Side-chain recognition between a minibinder and an HNH endonuclease

A protein surface that mixes charged groups, nonpolar side chains and exposed backbone asks several things of a partner at once. Nonpolar atoms gain from being covered, while polar atoms that give up their water need something in return. This site on an HNH endonuclease posed such a problem, with an acidic helix and loops lying beside strands that carried both aliphatic and basic residues.

The target sequence, possibly one domain of the protein, was: MNATEDGLEPLGEAPDLGEPRYPMSAEVTFHRARCTKCGYIETDYGDFGAMSDAGSAIDHVLDAEWFGRSAPTGELVDIGGRMVRRHQLVELICPDCQRCEVCGTAKAYPIDEHLVCAEHEDHEFEAAP

The starting minibinder, of 63 residues, was: RRVYYYNVDGYRFKVRQSKNVISLTYIYDTPKGILYPPKGVYEFSEEQLKKIPEILKEIIKLL

Computed backbone of the complex, before any changes:
Amino acid sequence: MNATEDGLEPLGEAPDLGEPRYPMSAEVTFHRARCTKCGYIETDYGDFGAMSDAGSAIDHVLDAEWFGRSAPTGELVDIGGRMVRRHQLVELICPDCQRCEVCGTAKAYPIDEHLVCAEHEDHEFEAAP
Amino acid sequence: RRVYYYNVDGYRFKVRQSKNVISLTYIYDTPKGILYPPKGVYEFSEEQLKKIPEILKEIIKLL
Repeated sequence: MNATEDGLEPLGEAPDLGEPRYPMSAEVTFHRARCTKCGYIETDYGDFGAMSDAGSAIDHVLDAEWFGRSAPTGELVDIGGRMVRRHQLVELICPDCQRCEVCGTAKAYPIDEHLVCAEHEDHEFEAAP
Repeated sequence: RRVYYYNVDGYRFKVRQSKNVISLTYIYDTPKGILYPPKGVYEFSEEQLKKIPEILKEIIKLL
């Protein structure tokens, strides 16, 4: 059955080619999004295995039903003479970890910055400071 | 949550909006190649929300 390993002869001695101009490998950094609740790392990036930067990796999963929660940082940023409040992403939650913040049921979905179930769509949350 | 695409001065922006909070994700292929704006999440006033294309023009100047 496995004839590929039978009858193989050793190759001759390797040529002495001197030292190569460049190392045979290089380090490359890629990014994948990770759920901040359970630690799951997304591996499905369509035709890619990962993204070249963190923002792209996160944006990809936000299009795939992951939930991103943002909160104010307290900073004001000047954009062309306009002062805007800066927020930052503080949580990134995969679909399996999305639960109603009022009752804990798994059938929750985002309304603004909170995950709620159908029974708690009208719940009033405290405003962010 | 809503996603919008804007074409401003040859730059393409992907904007994700939840209420008054805007997330800028990245700029697509441009005349200068693939560029990313300062990534961030910002809260805009209702008046500023009506002027997103103008704000994006200012962001381009910061690139």

Every structure and binding outcome here was computed, and none was measured. Each design was made from the working design, meaning the best so far, and compared with it.

1. The complex formed by the target and the binder bearing V41I was predicted to be tighter than the starting one. In the binder's fifth strand, V41 had rested against target H87 and shared a backbone hydrogen bond with it. Isoleucine kept both interactions and also reached target S70, Q88 and L89, while binder V21 settled against H87. The extra carbon probably filled space that valine had left open. V41I entered the working design.

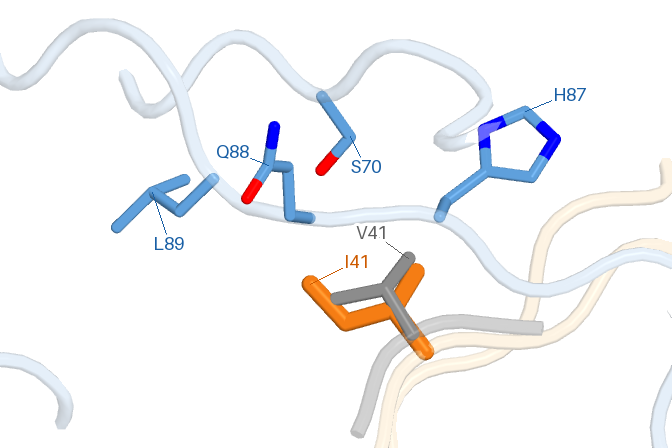
The V41I change, with the old side chain in gray, the new one in orange, and target S70, H87, Q88 and L89 in blue. In every panel, a dashed line is a polar contact in that particular model; the text follows the consensus of the predictions, so the two can differ.

2. For T25A, predicted binding went down sharply. T25, in the binder's third strand, had only grazed target D59, yet the alanine variant could not be placed reliably on the target. So slight a contact did not explain so large a loss. The working design kept threonine.

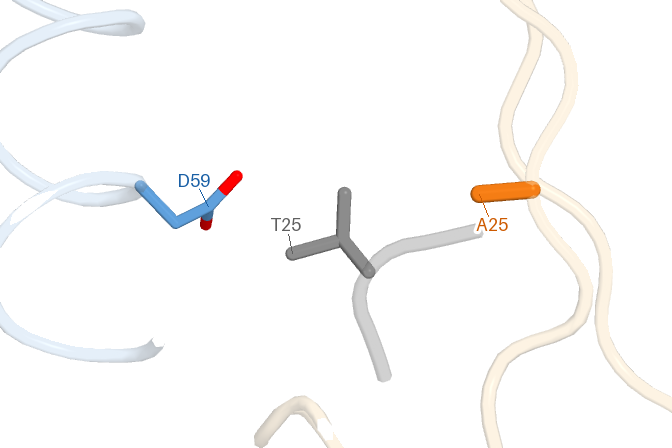
T25A laid onto the earlier design's pose, beside target D59.

3. Upon R12E/T30I, the complex was expected to form more readily. Neither binder position 12, in the second strand, nor position 30, in a loop, touched the target consistently before or after. Elsewhere, binder K14 lost its packing against target D59. The contacts left the gain unexplained, and both changes were carried forward.

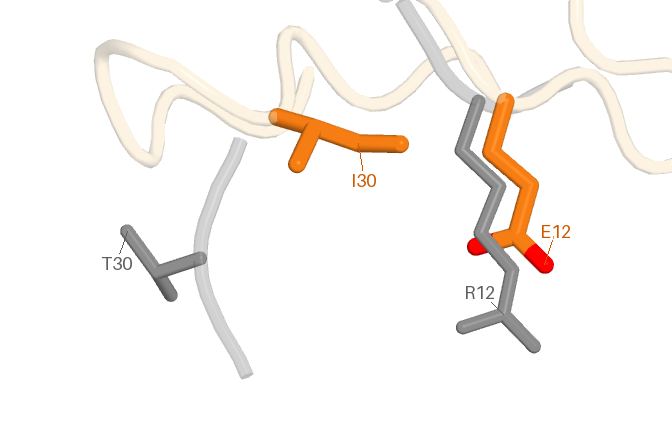
R12E/T30I, with no target residue near enough to be drawn.

4. With Y42M, the modelled complex seemed far more loosely bound. From the binder's fifth strand, Y42 had lain against target V77, I79, V84 and R86, whereas methionine gave no dependable binding geometry. A broad, rigid ring can cover several side chains together, and a thin, flexible thioether probably could not do the same. The change was dropped.

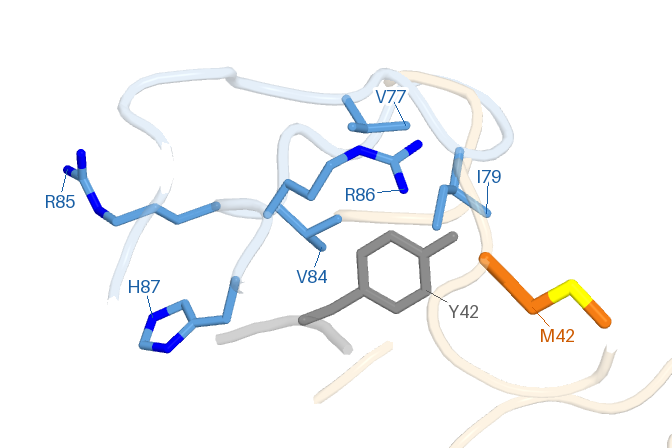
Y42M laid onto the earlier design's pose, with target V77, I79, V84, R85, R86 and H87.

5. The R1S/T25A/P38F variant was computed to be an improved binder. At the binder's N terminus, serine gave up the arginine's packing against target F67, its hydrogen bonds to the backbone of G68 and D112, and its salt bridge with E113. Binder A25 only brushed target D59, and loop residue F38 met target G55 as proline had. Elsewhere, binder S18 gained a hydrogen bond to the backbone of target D112, while binder K14 and P37 gained packing against target D59 and D53, respectively. These may have offset the losses, but no single change could be credited. All three were kept, including T25A, whose effect evidently depended on its context.

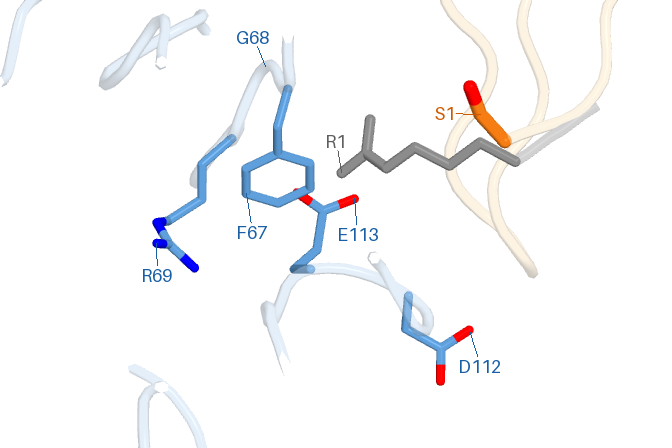
R1S, with target F67, G68, R69, D112 and E113.

6. What K19Y/I41D did to predicted binding was to reduce it greatly. Binder loop residue K19 had rested against target D112, which tyrosine scarcely reached. Binder D41 kept its contacts with target H87 and hydrogen-bonded to S70 and the L89 backbone, but lost the wider packing of isoleucine. Binder F38 also left target G55. The new bonds may not have repaid the cost of stripping water from a carboxylate, although K19Y could have shared the blame. Neither change was kept.

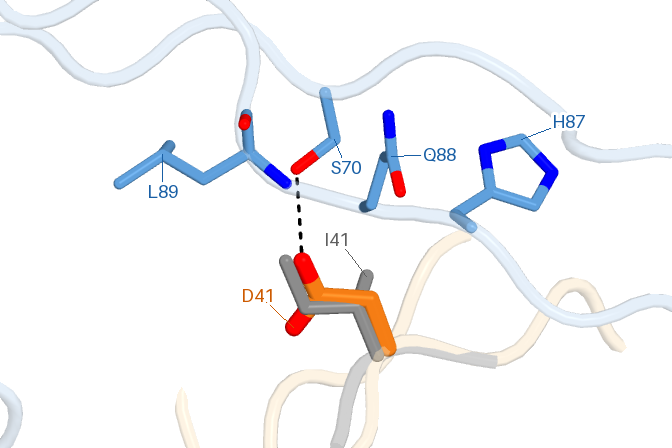
I41D, with target S70, H87, Q88 and L89.

7. The complex of the target with the binder bearing I41F/I59L was predicted to be looser than with the working design. Binder F41 met the same target residues as isoleucine, namely S70, H87, Q88 and L89, and L59 in the binder's helix still touched target I79. Binder S18 even gained a hydrogen bond to target E113. The contacts did not account for the loss, which may have reflected a poorer fit at either position. Both isoleucines stayed.

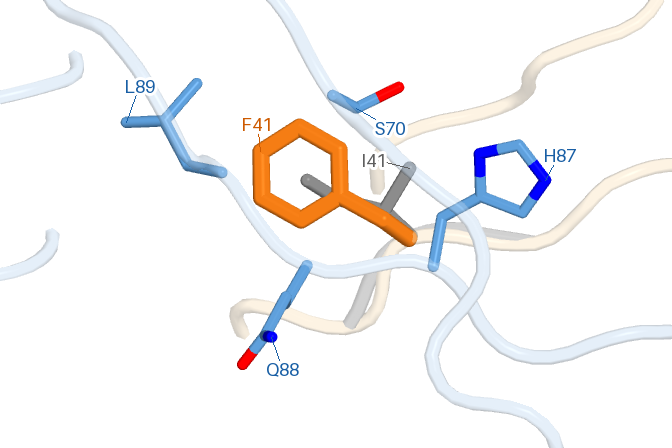
I41F, with target S70, H87, Q88 and L89.

8. For L35I/F38Y/I41L, computed binding went down. Binder position 35, in the fourth strand, had no lasting target contact in either form, and Y38 lost the contact with target G55. Binder L41 held on to target H87 but no longer covered S70, Q88 or L89, suggesting that the placement of the side-chain branch mattered. Binder R16 lost its hydrogen bond to the target D59 backbone and binder K19 left target D112, although binder S18 gained a bond to target E113. The changes were discarded together.

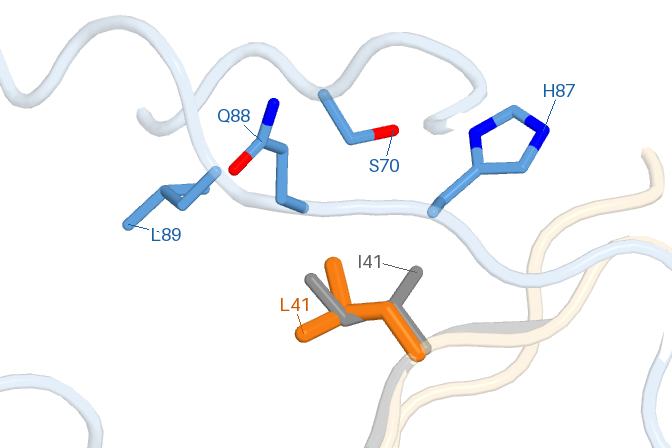
I41L, with target S70, H87, Q88 and L89.

9. Upon P37K/E43R, the complex was expected to form much less readily, and no reliable arrangement emerged. Binder P37, in the fourth strand, had touched target D53. Binder E43, in the fifth, had paired backbones with target R85, formed a salt bridge to it and hydrogen-bonded to H87. Arginine would have set a positive charge beside R85, a plausible source of repulsion, though the loss of proline could also have contributed. The working design was unchanged.

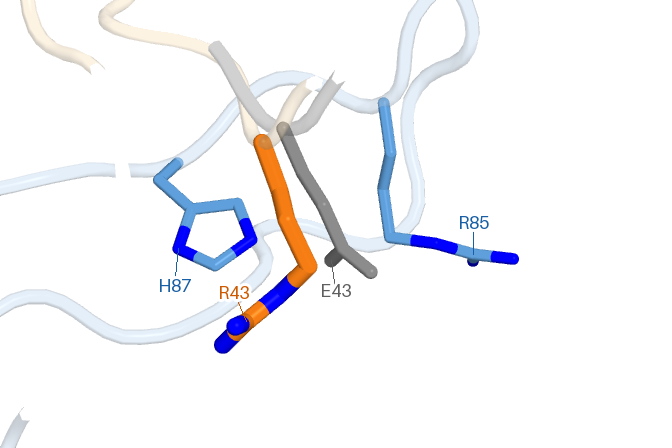
E43R laid onto the earlier design's pose, with target R85 and H87.

10. With I41Y/Y42P/E43Q, the modelled complex seemed much more loosely bound, and the binder's placement became uncertain. This stretch of the fifth strand had made backbone hydrogen bonds to target R85 and H87, with side chains packed on either side. Proline fits poorly in strands and removed the aromatic ring, glutamine lacked the charge for a salt bridge, and tyrosine added bulk at position 41. Any of these might have disrupted the pairing, and none was retained.

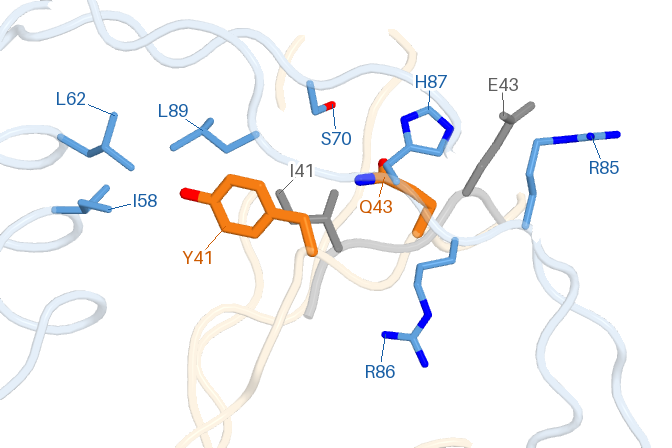
I41Y/E43Q laid onto the earlier design's pose, with target I58, L62, S70, R85, R86, H87 and L89.

11. For the V21H variant, the computed verdict was a severely impaired binder. V21, in the binder's third strand, had lightly touched target S70, H87 and E113. Histidine packed against H87 and hydrogen-bonded to it, but binder F38 lost target G55 and binder Q48 lost its bond to the target M83 backbone. Accommodating the polar ring may have shifted the binder at the expense of these other contacts. Valine was retained.

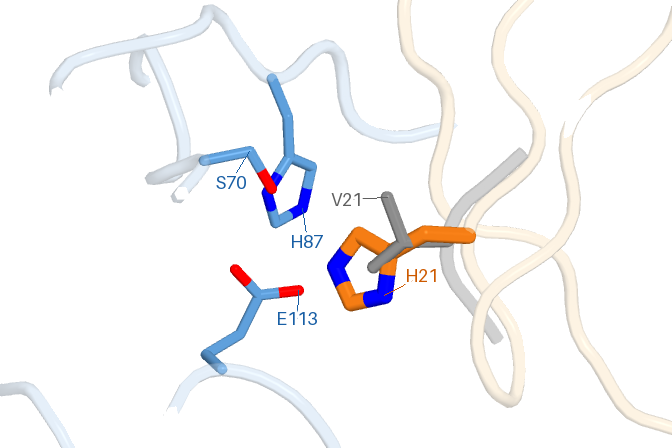
V21H, with target S70, H87 and E113.

12. What K51Q did to predicted binding was essentially nothing. K51, in the binder's helix, had hardly reached target R82, whereas glutamine hydrogen-bonded to it. Such a bond competes with water and may have yielded little net energy. The change was not adopted.

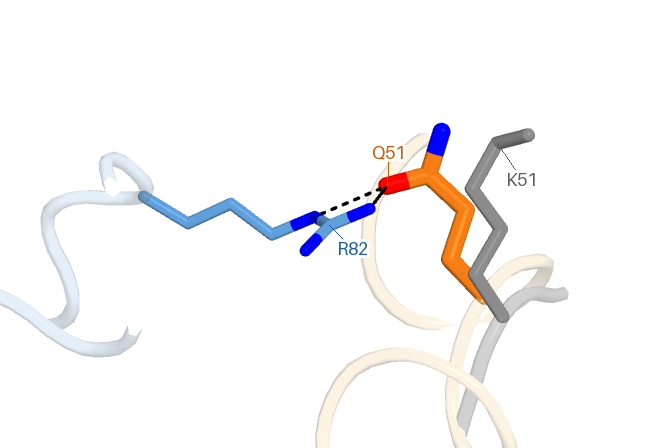
K51Q, beside target R82.

13. The complex formed with the binder bearing S18P/I41V/F44W was predicted to be far looser. In the binder's second strand, proline lost the serine's hydrogen bond to the target D112 backbone and only skimmed E113. Binder V41 retreated to target H87 alone, as in the starting design. Binder loop residue W44 added target I79 to the existing V84 contact. In the binder's helix, L62 gained and E58 lost contact with target I79, and Q48 exchanged its bond to target M83 for packing against R82. Design 1 suggested that valine explained part of the loss. All three changes were set aside.

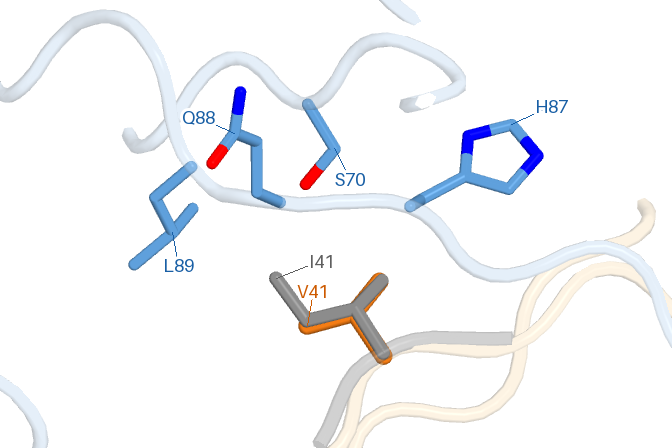
I41V, with target S70, H87, Q88 and L89.

14. For Y42F/F44S/E58L, predicted binding fell steeply. Binder F42 kept target V77, V84 and R86 and added I79. However, binder S44 lost target V84, and binder L58, in the helix, kept target G80 but lost I79. Hydrogen bonds from binder S18, E43 and Q48 also disappeared, although binder V21 gained packing against target H87. Uncovering part of the nonpolar patch was a plausible cause, but the changes could not be judged separately. None was carried forward.

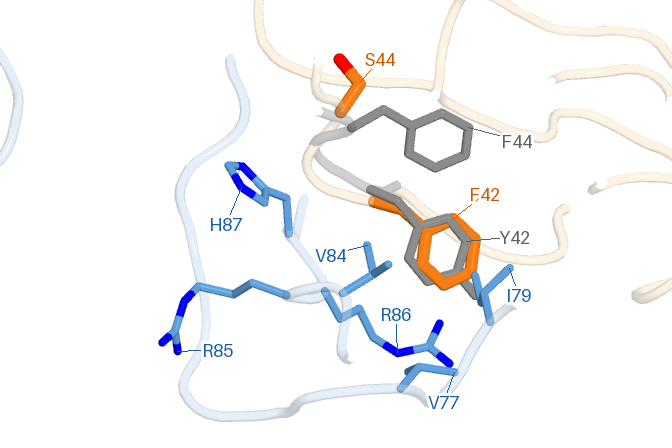
Y42F/F44S, with target V77, I79, V84, R85, R86 and H87.

15. Upon R16N/I59W, the complex was expected to form far less readily. From the binder's second strand, R16 had made salt bridges with target D59 and D63, bonded to the D59 backbone and lain against L62. The short, neutral asparagine made only glancing contact with target D59 and L62. Binder W59 still touched target I79. Lost charge pairing seemed the likelier cause, though the bulk of tryptophan could not be excluded. Both changes were dropped.

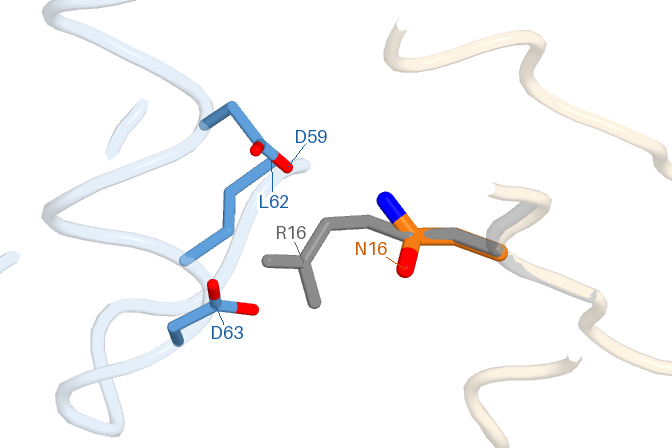
R16N, with target D59, L62 and D63.

16. With E12R, the modelled complex seemed about as tightly bound. Neither side chain at this binder position engaged the target steadily. Binder K14 lost its packing against target D59, and binder E43 its salt bridge with target R85, at no evident cost. This reversal hinted that T30I had supplied the gain in design 3, although the surrounding sequence now differed. The working design kept E12.

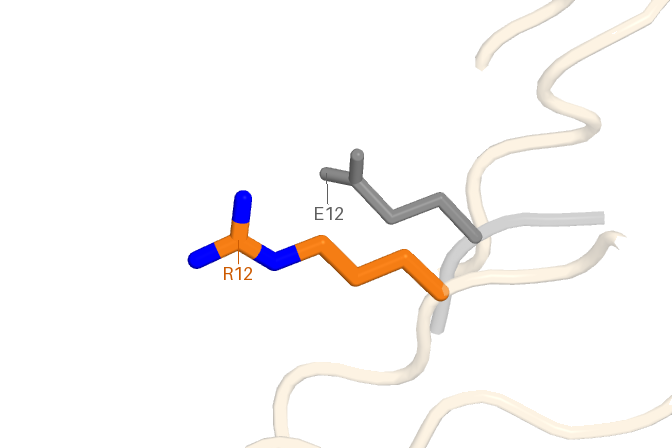
E12R, with no target residue near enough to be drawn.

17. The V21I/L35I variant was computed to be a roughly equivalent binder. Binder I21 packed against target H87, which valine had only grazed, and binder position 35 again made no consistent contact. Position 21 thus appeared to accept a slightly larger aliphatic group more easily than it had histidine. Neither change was adopted.

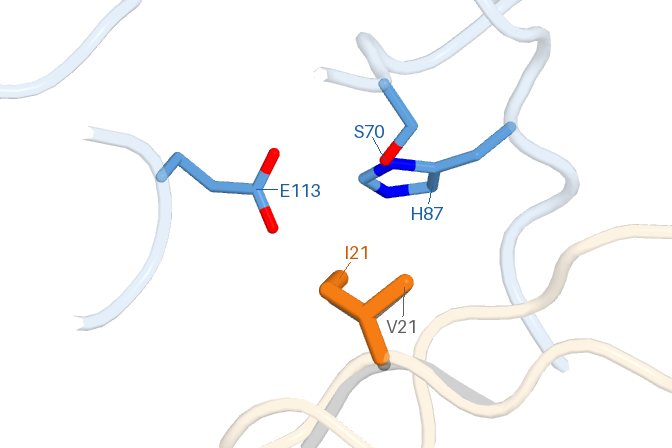
V21I, with target S70, H87 and E113.

The best of the series was design 5, which carried R1S/R12E/T25A/T30I/P38F/V41I. It was predicted to bind far better than the start, with a confidently modelled interface.

Its sequence was: SRVYYYNVDGYEFKVRQSKNVISLAYIYDIPKGILYPFKGIYEFSEEQLKKIPEILKEIIKLL

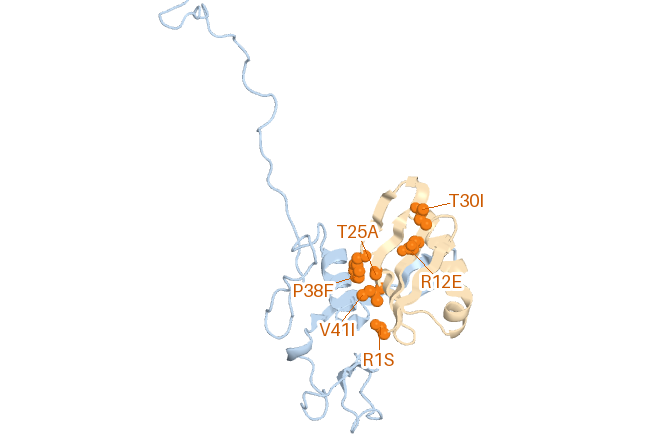
The whole final complex, with the target in pale blue, the binder in pale orange, and the side chains that differ from the start as orange spheres.

The predictions favored a binder whose fifth strand paired with the backbone of target R85 and H87. Along that strand, they preferred isoleucine at position 41 to cover target S70, H87, Q88 and L89, and an aromatic ring at 42 against target V77, V84 and R86. Glutamate at 43 complemented target R85 and H87, although its salt bridge appeared dispensable. Binder F44, E58 and I59 covered the patch around target V84 and I79, the basic binder residues K14 and R16 met target D59 and D63, and binder S18 bonded to the backbone of target D112.

The clearest things to avoid in the binder, each tested alone, were valine at 41, methionine at 42 and histidine at 21, while alanine at 25 was tolerated only alongside other changes. With less certainty, because the changes came in groups, the predictions also disfavored aspartate, leucine or an aromatic residue at 41, proline within the pairing strand, a positive charge at 43, a small polar residue at 44 and the loss of arginine at 16.